# Side-chain variants of a minibinder against an ACB domain-containing protein

Target, a eukaryotic ACB domain-containing protein or one domain of it: MTMADFEAAAAKAKTFTSLSNEQMLDLYKHYKQATVGDCNTDRPGMFDMKGRAKWDAWNSVKGMPQEEAKTKYIAVVNSL

Starting minibinder, 84 residues: SREAIAIRAFIKIIEYMIRGVERGSPLDDRAVSENLRILSEAMPGFDVSLEDVREIYRAGRRDPAVREKMLRALEKYRRELAAQ

Computed backbone of the complex, before any changes:
């Protein structure tokens, strides 16, 4: 997979309008792992329901190599 | 909708915390646990335990700033529910 393939997938993902919560979290976690790497922020407080769910999803892929995360992200986008 | 179900369950949890803080009484663990189950089923990616709720509840008993966050969260989620 190339950087162009990842960038194209990211652009396509911006056009999605009806993602389920699970689909959004699948995209988000792989995107963050691909672009930042391992989760490196503090867990949001429980009153931020969606923020906490996003953080937990990103933290769940801690240790995944960034190139693998790009591949997984592309696969999730293409499955939608 | 599943989102509306999740928001309603979360509102109930916040309401139980606020009521307990106002009364100075123990959190209603059974009622909170029931709504956490509903929330988890409606929003599988959301991971909040009864102990997480208890910890925030105890903080709200001690700290007006935490109590204020409870009130702001309740207002936020009531607005979000009304928009469903």
């Amino acid at each position: 997979m190339t950087m162009a393939d990842f960038e194209a997938a990211a652009a396509k993902a911006k056009t999605f309008t009806s993602l389920s919560n699970e689909q959004m979290l699948d995209l988000y976690k792989h995107y963050k792992q691909a672009t930042v790497g391992d989760c490196n922020t503090d867990r949001p407080g429980m009153f931020d329901m969606k923020g906490r769910a996003k953080w937990d999803a990103w933290n769940s892929v801690k240790g995944m190599p960034q190139e693998e995360a790009k591949t997984k992200y592309i696969a999730v986008v293409n499955s939608l | 909708s599943r989102e509306a179900i999740a928001i309603r369950a979360f509102i109930k949890i916040i309401e139980y915390m606020i009521r307990g803080v106002e009364r100075g009484s123990p959190l209603d663990d059974r009622a909170v646990s029931e709504n956490l189950r509903i929330l988890s089923e409606a929003m599988p990616g959301f991971d909040v335990s009864l102990e997480d709720v208890r910890e925030i509840y105890r903080a709200g008993r001690r700290d007006p700033a935490v109590r204020e966050k409870m009130l702001r969260a309740l207002e936020k989620y009531r607005r979000e529910l009304a928009a469903q």

The site centered on a target loop carrying the hydrophobic M46 and F47, with M49 on the adjoining helix. Around them lay the target's polar N21 and charged R43, D48, K50, R52 and D56. The binder met this surface with helices 1, 3 and 4 and the loop preceding helix 3.

All structures and outcomes here were computed, and none was tested by experiment. Mutations were made in the binder, each time on the best design so far, the incumbent.

## Trial 1: F10Y

F10Y, in helix 1, was disfavored by the calculation. F10 had rested against target M46, F47 and M49, whereas the tyrosine variant could not be placed with confidence. The added hydroxyl may have been costly to bury among these nonpolar side chains.

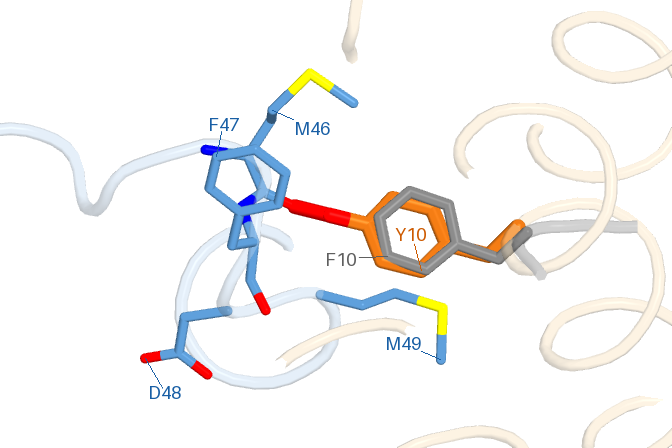
F10Y, with the old side chain in gray, the new one in orange, and target M46, F47, D48 and M49 in blue. Dashes in these pictures mark polar contacts in a single prediction; only those that persist from model to model count as bonds in the text.

## Trial 2: K69L

K69L, in helix 4, was predicted to be harmless but brought no gain and was not kept. Leucine lay against target F47 as lysine had, suggesting that this contact needed no charge. Elsewhere, binder Y77 gained contact with target F47, and binder D52 lost its salt bridge to target R52.

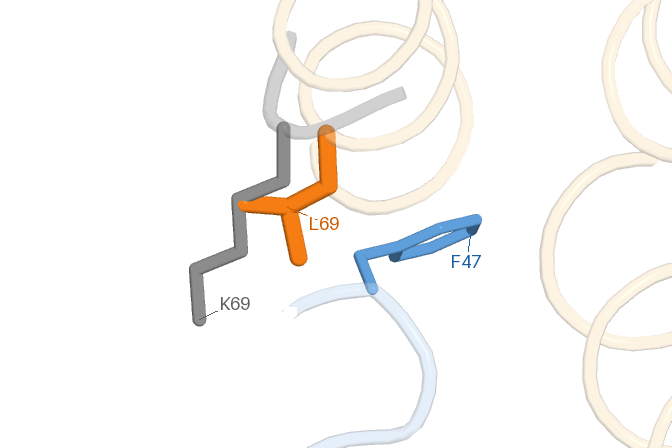
K69L beside target F47.

## Trial 3: I14W

The calculation disfavored I14W, in helix 1. Isoleucine had packed against target F47; with tryptophan, no reliable pose emerged. The indole was probably too large for the space.

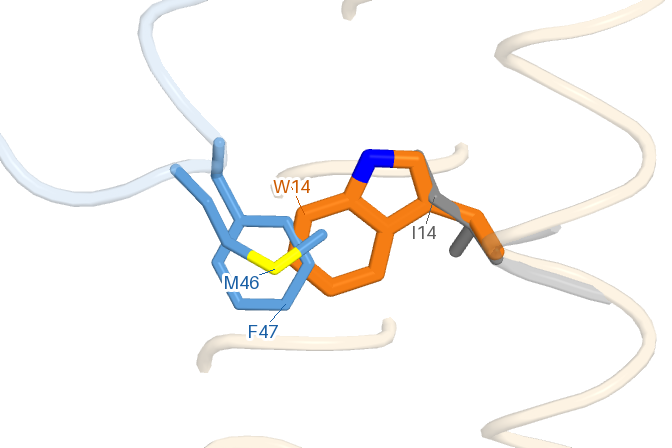
I14W, overlaid on the earlier design's pose, with target M46 and F47.

## Trial 4: I14L + V53F

I14L + V53F, in helices 1 and 3, was predicted to be neutral, so the incumbent stayed. Both positions remained hydrophobic and kept their partners, target F47 and M46 respectively. Nearby contacts shifted: salt bridges formed to target R43 and D48, while the one to target R52 disappeared.

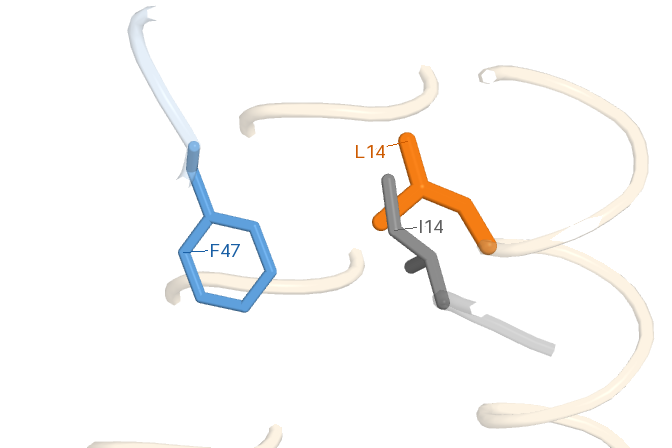
I14L beside target F47.

## Trial 5: F10D

F10D was predicted to be harmful. The ring that had spanned target M46, F47 and M49 was gone, and the binder's placement became uncertain. A short, charged side chain was presumably a poor match for this oily surface.

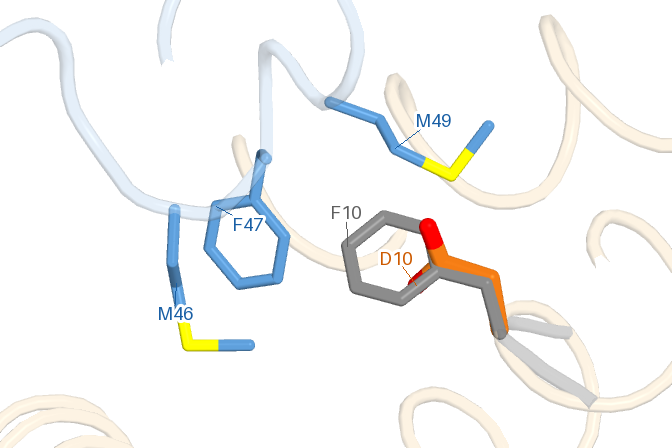
F10D, overlaid on the earlier design's pose, with target M46, F47 and M49.

## Trial 6: M43V

M43V, in the binder's loop, was disfavored by the calculation. Methionine had reached target N21, M49 and K50, but the valine variant had no dependable pose. Shorter and branched near the backbone, valine may have lacked the reach or distorted the loop.

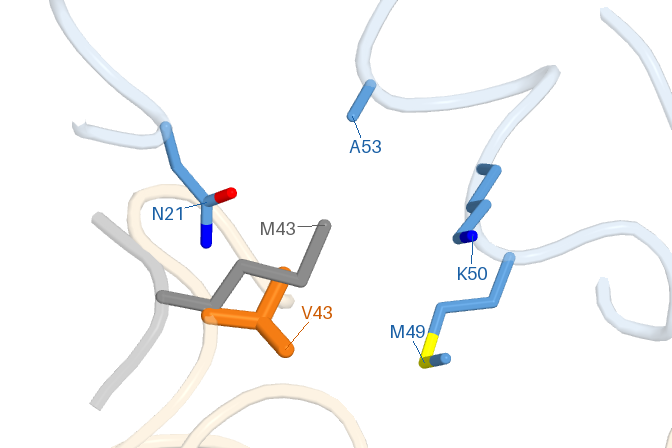
M43V with target N21, M49, K50 and A53.

## Trial 7: D47V

D47V, in the same loop, was strongly favored by the calculation and became the incumbent. Aspartate had made a backbone hydrogen bond to target R43, but its negative charge sat close to that of target D56. Valine made a backbone hydrogen bond to target R52 instead. Binder F46 replaced binder V48 against that arginine, and binder Y77 gained contact with target F47. Relief of charge repulsion was a likely reason for the gain, perhaps helped by the resettled loop.

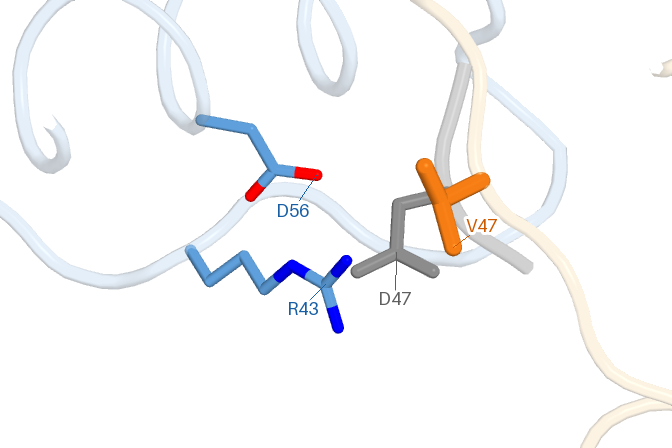
D47V with target R43 and D56.

## Trial 8: G45D + I56M

G45D + I56M was predicted to be helpful, and both mutations were carried forward. In the loop, glycine had only grazed target N21, L25 and A53, whereas aspartate packed against that leucine. In helix 3, isoleucine had touched only target F47 in the incumbent, while the longer, flexible methionine also reached target M46. Binder E3 and M43 lost their contacts with target K50, as did binder M17 with target M46. This trial alone could not apportion the credit.

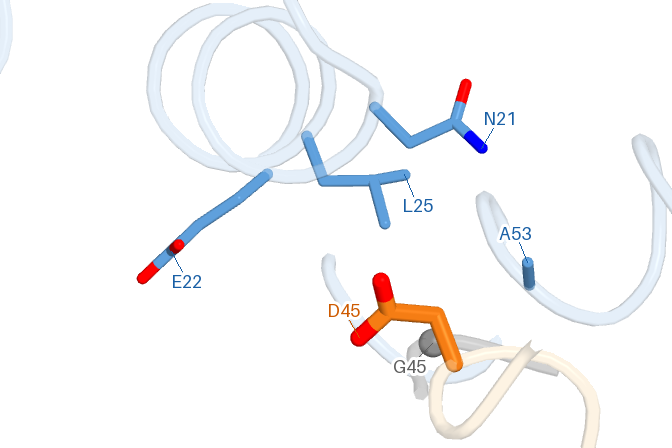
G45D with target N21, E22, L25 and A53.

## Trial 9: D45A

The loop mutation D45A made no appreciable difference to the calculation, and D45 stayed. Alanine gave up most of the contact with target L25, while binder E3 regained its salt bridge to target K50. Aspartate thus seemed dispensable, pointing indirectly to I56M as the source of the preceding gain.

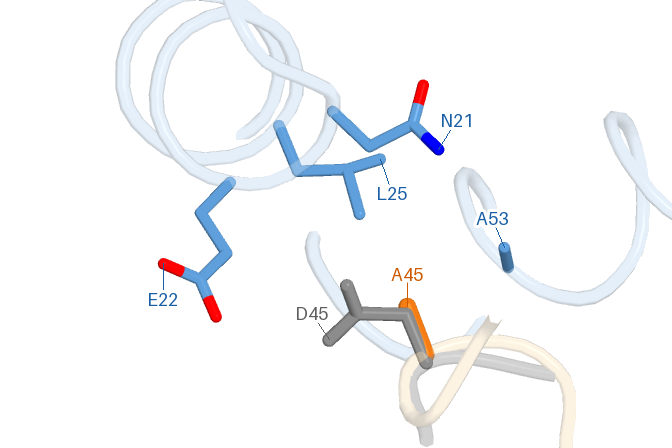
D45A with target N21, E22, L25 and A53.

## Trial 10: I14V + F46Y

I14V + F46Y was predicted to be neither helpful nor harmful and was set aside. The smaller valine still met target F47. In the loop, tyrosine kept phenylalanine's contacts with target M49 and R52, and added packing and a backbone hydrogen bond with target M46. Those gains may have been offset at target R52, which lost its hydrogen bond with binder V47 and its salt bridge with binder D52.

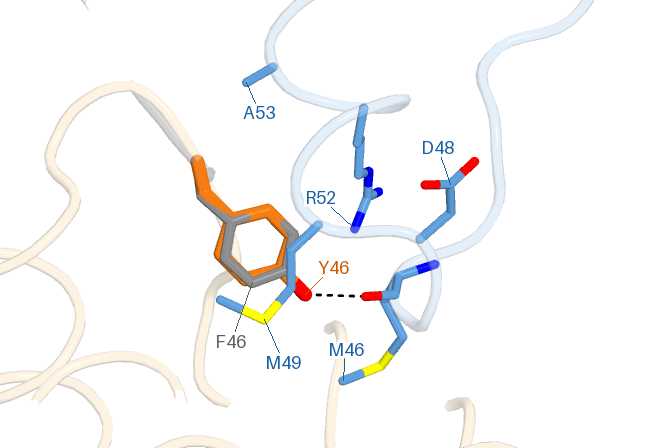
F46Y with target M46, D48, M49, R52 and A53.

## Trial 11: F10Y

F10Y, repeated on the newer incumbent, was again disfavored. This time tyrosine retained the packing against target M46, F47 and M49 and hydrogen-bonded to the backbone of target M46, while binder V47 lost its bond to target R52. The new bond may not have repaid the cost of stripping water from the hydroxyl.

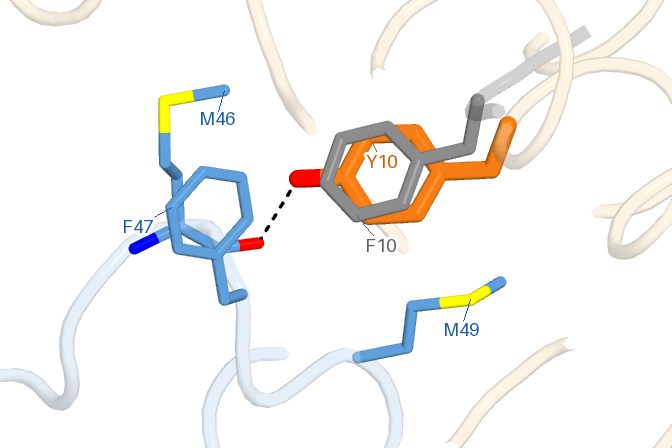
F10Y with target M46, F47 and M49.

## Trial 12: K69Q

K69Q was predicted to be harmless, leaving the incumbent unchanged. Glutamine scarcely reached target F47, against which lysine had lain. Together with K69L, this suggested that the helix 4 position contributed little.

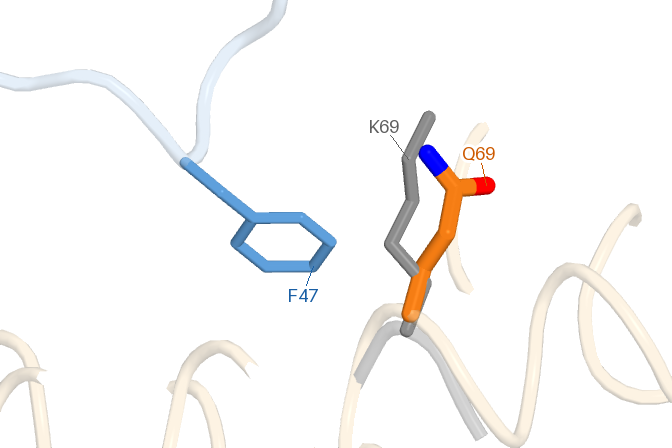
K69Q beside target F47.

## Trial 13: M56F

The calculation disfavored M56F, in helix 3. Both side chains contacted target M46 and F47. Binder E3 regained its salt bridge and binder V47 lost its hydrogen bond, but each change had also appeared in a neutral trial, so the contacts did not explain the result. A rigid ring may simply have fitted less well than methionine.

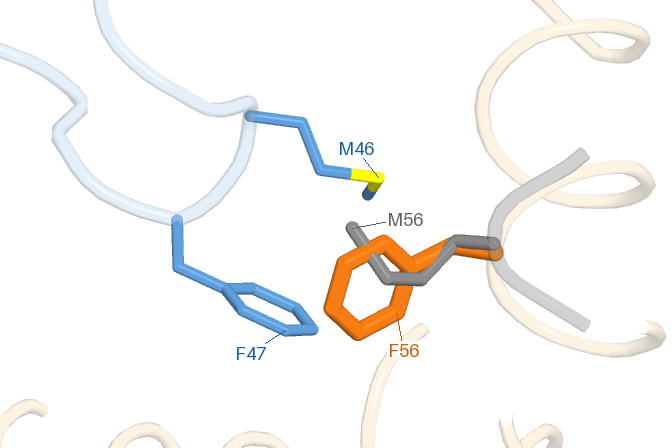
M56F with target M46 and F47.

## Trial 14: D52E

D52E, in helix 3, was favored by the calculation and entered the incumbent. Glutamate preserved aspartate's salt bridge to target R52 and added packing against target M46. Its extra methylene apparently let one side chain serve both the charged rim and the hydrophobic center.

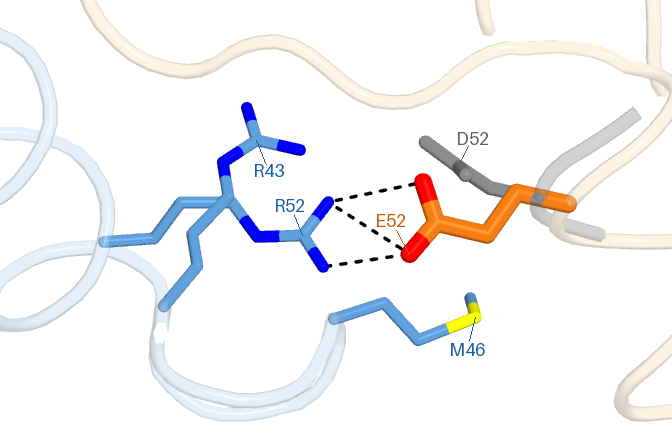
D52E with target R43, M46 and R52.

## Trial 15: E52K

E52K was predicted to be harmful. Lysine still touched target M46 but lost the salt bridge, putting a positive charge near target R52. Length alone therefore seemed insufficient here.

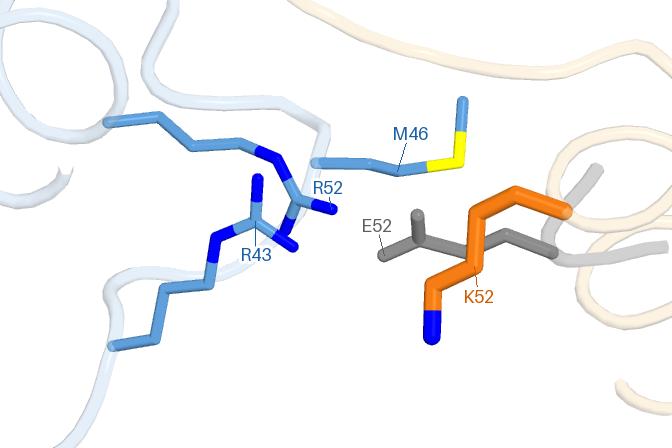
E52K with target R43, M46 and R52.

## Trial 16: V48Y + E52Q

V48Y + E52Q was disfavored by the calculation. In the loop, valine had contacted only target M46; tyrosine also bonded to that residue's backbone and reached target M49 and R52. Glutamine, however, lost glutamate's salt bridge and most of its packing. Losing the charge was a plausible cause, consistent with E52K, but neighboring loop contacts also shifted and neither mutation was tested alone.

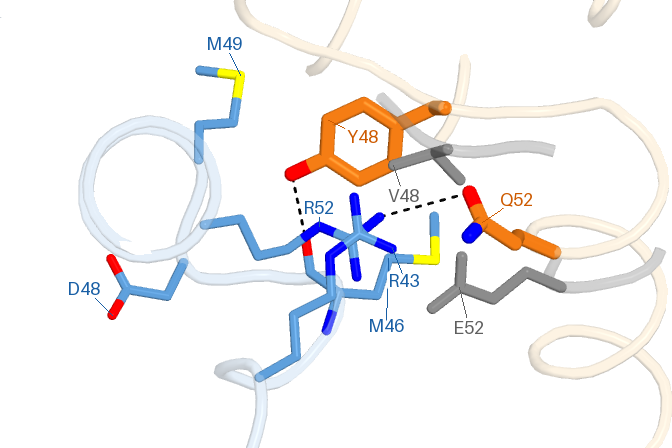
V48Y + E52Q with target R43, M46, D48, M49 and R52.

## D47V + G45D + I56M + D52E

The best design was the incumbent from trial 14. It was strongly favored over the start, and its interface was predicted with confidence.

Final sequence: SREAIAIRAFIKIIEYMIRGVERGSPLDDRAVSENLRILSEAMPDFVVSLEEVREMYRAGRRDPAVREKMLRALEKYRRELAAQ

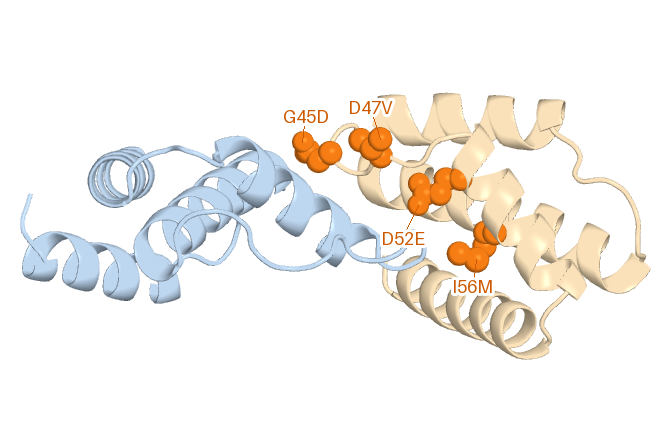
The final complex, with the target in pale blue, the binder in pale orange, and side chains that differ from the start as orange spheres.

The predictions favored a hydrophobic enclosure for target M46, F47 and M49. Binder F10 spanned that patch, while binder I14, M17, M56, M70, A73 and Y77 surrounded target F47, with the tyrosine also bonding to the target backbone. From the loop, binder F46 and V48 covered the target methionines. Among the side chains tried, the preferred ones were phenylalanine at binder position 10, a modest aliphatic residue at 14 and methionine at 56. At the charged rim, the predictions favored uncharged valine at binder position 47 and glutamate at 52, paired with target R52.

Binder positions 45 and 69 tolerated the substitutions tried. The changes predicted to be worth avoiding were tyrosine or aspartate at 10, bulky rings at 14 or 56, an acid at 47, a positive charge at 52 and, at least in the starting design, valine at 43. Extra hydrogen bonds or contacts did not by themselves ensure a better prediction.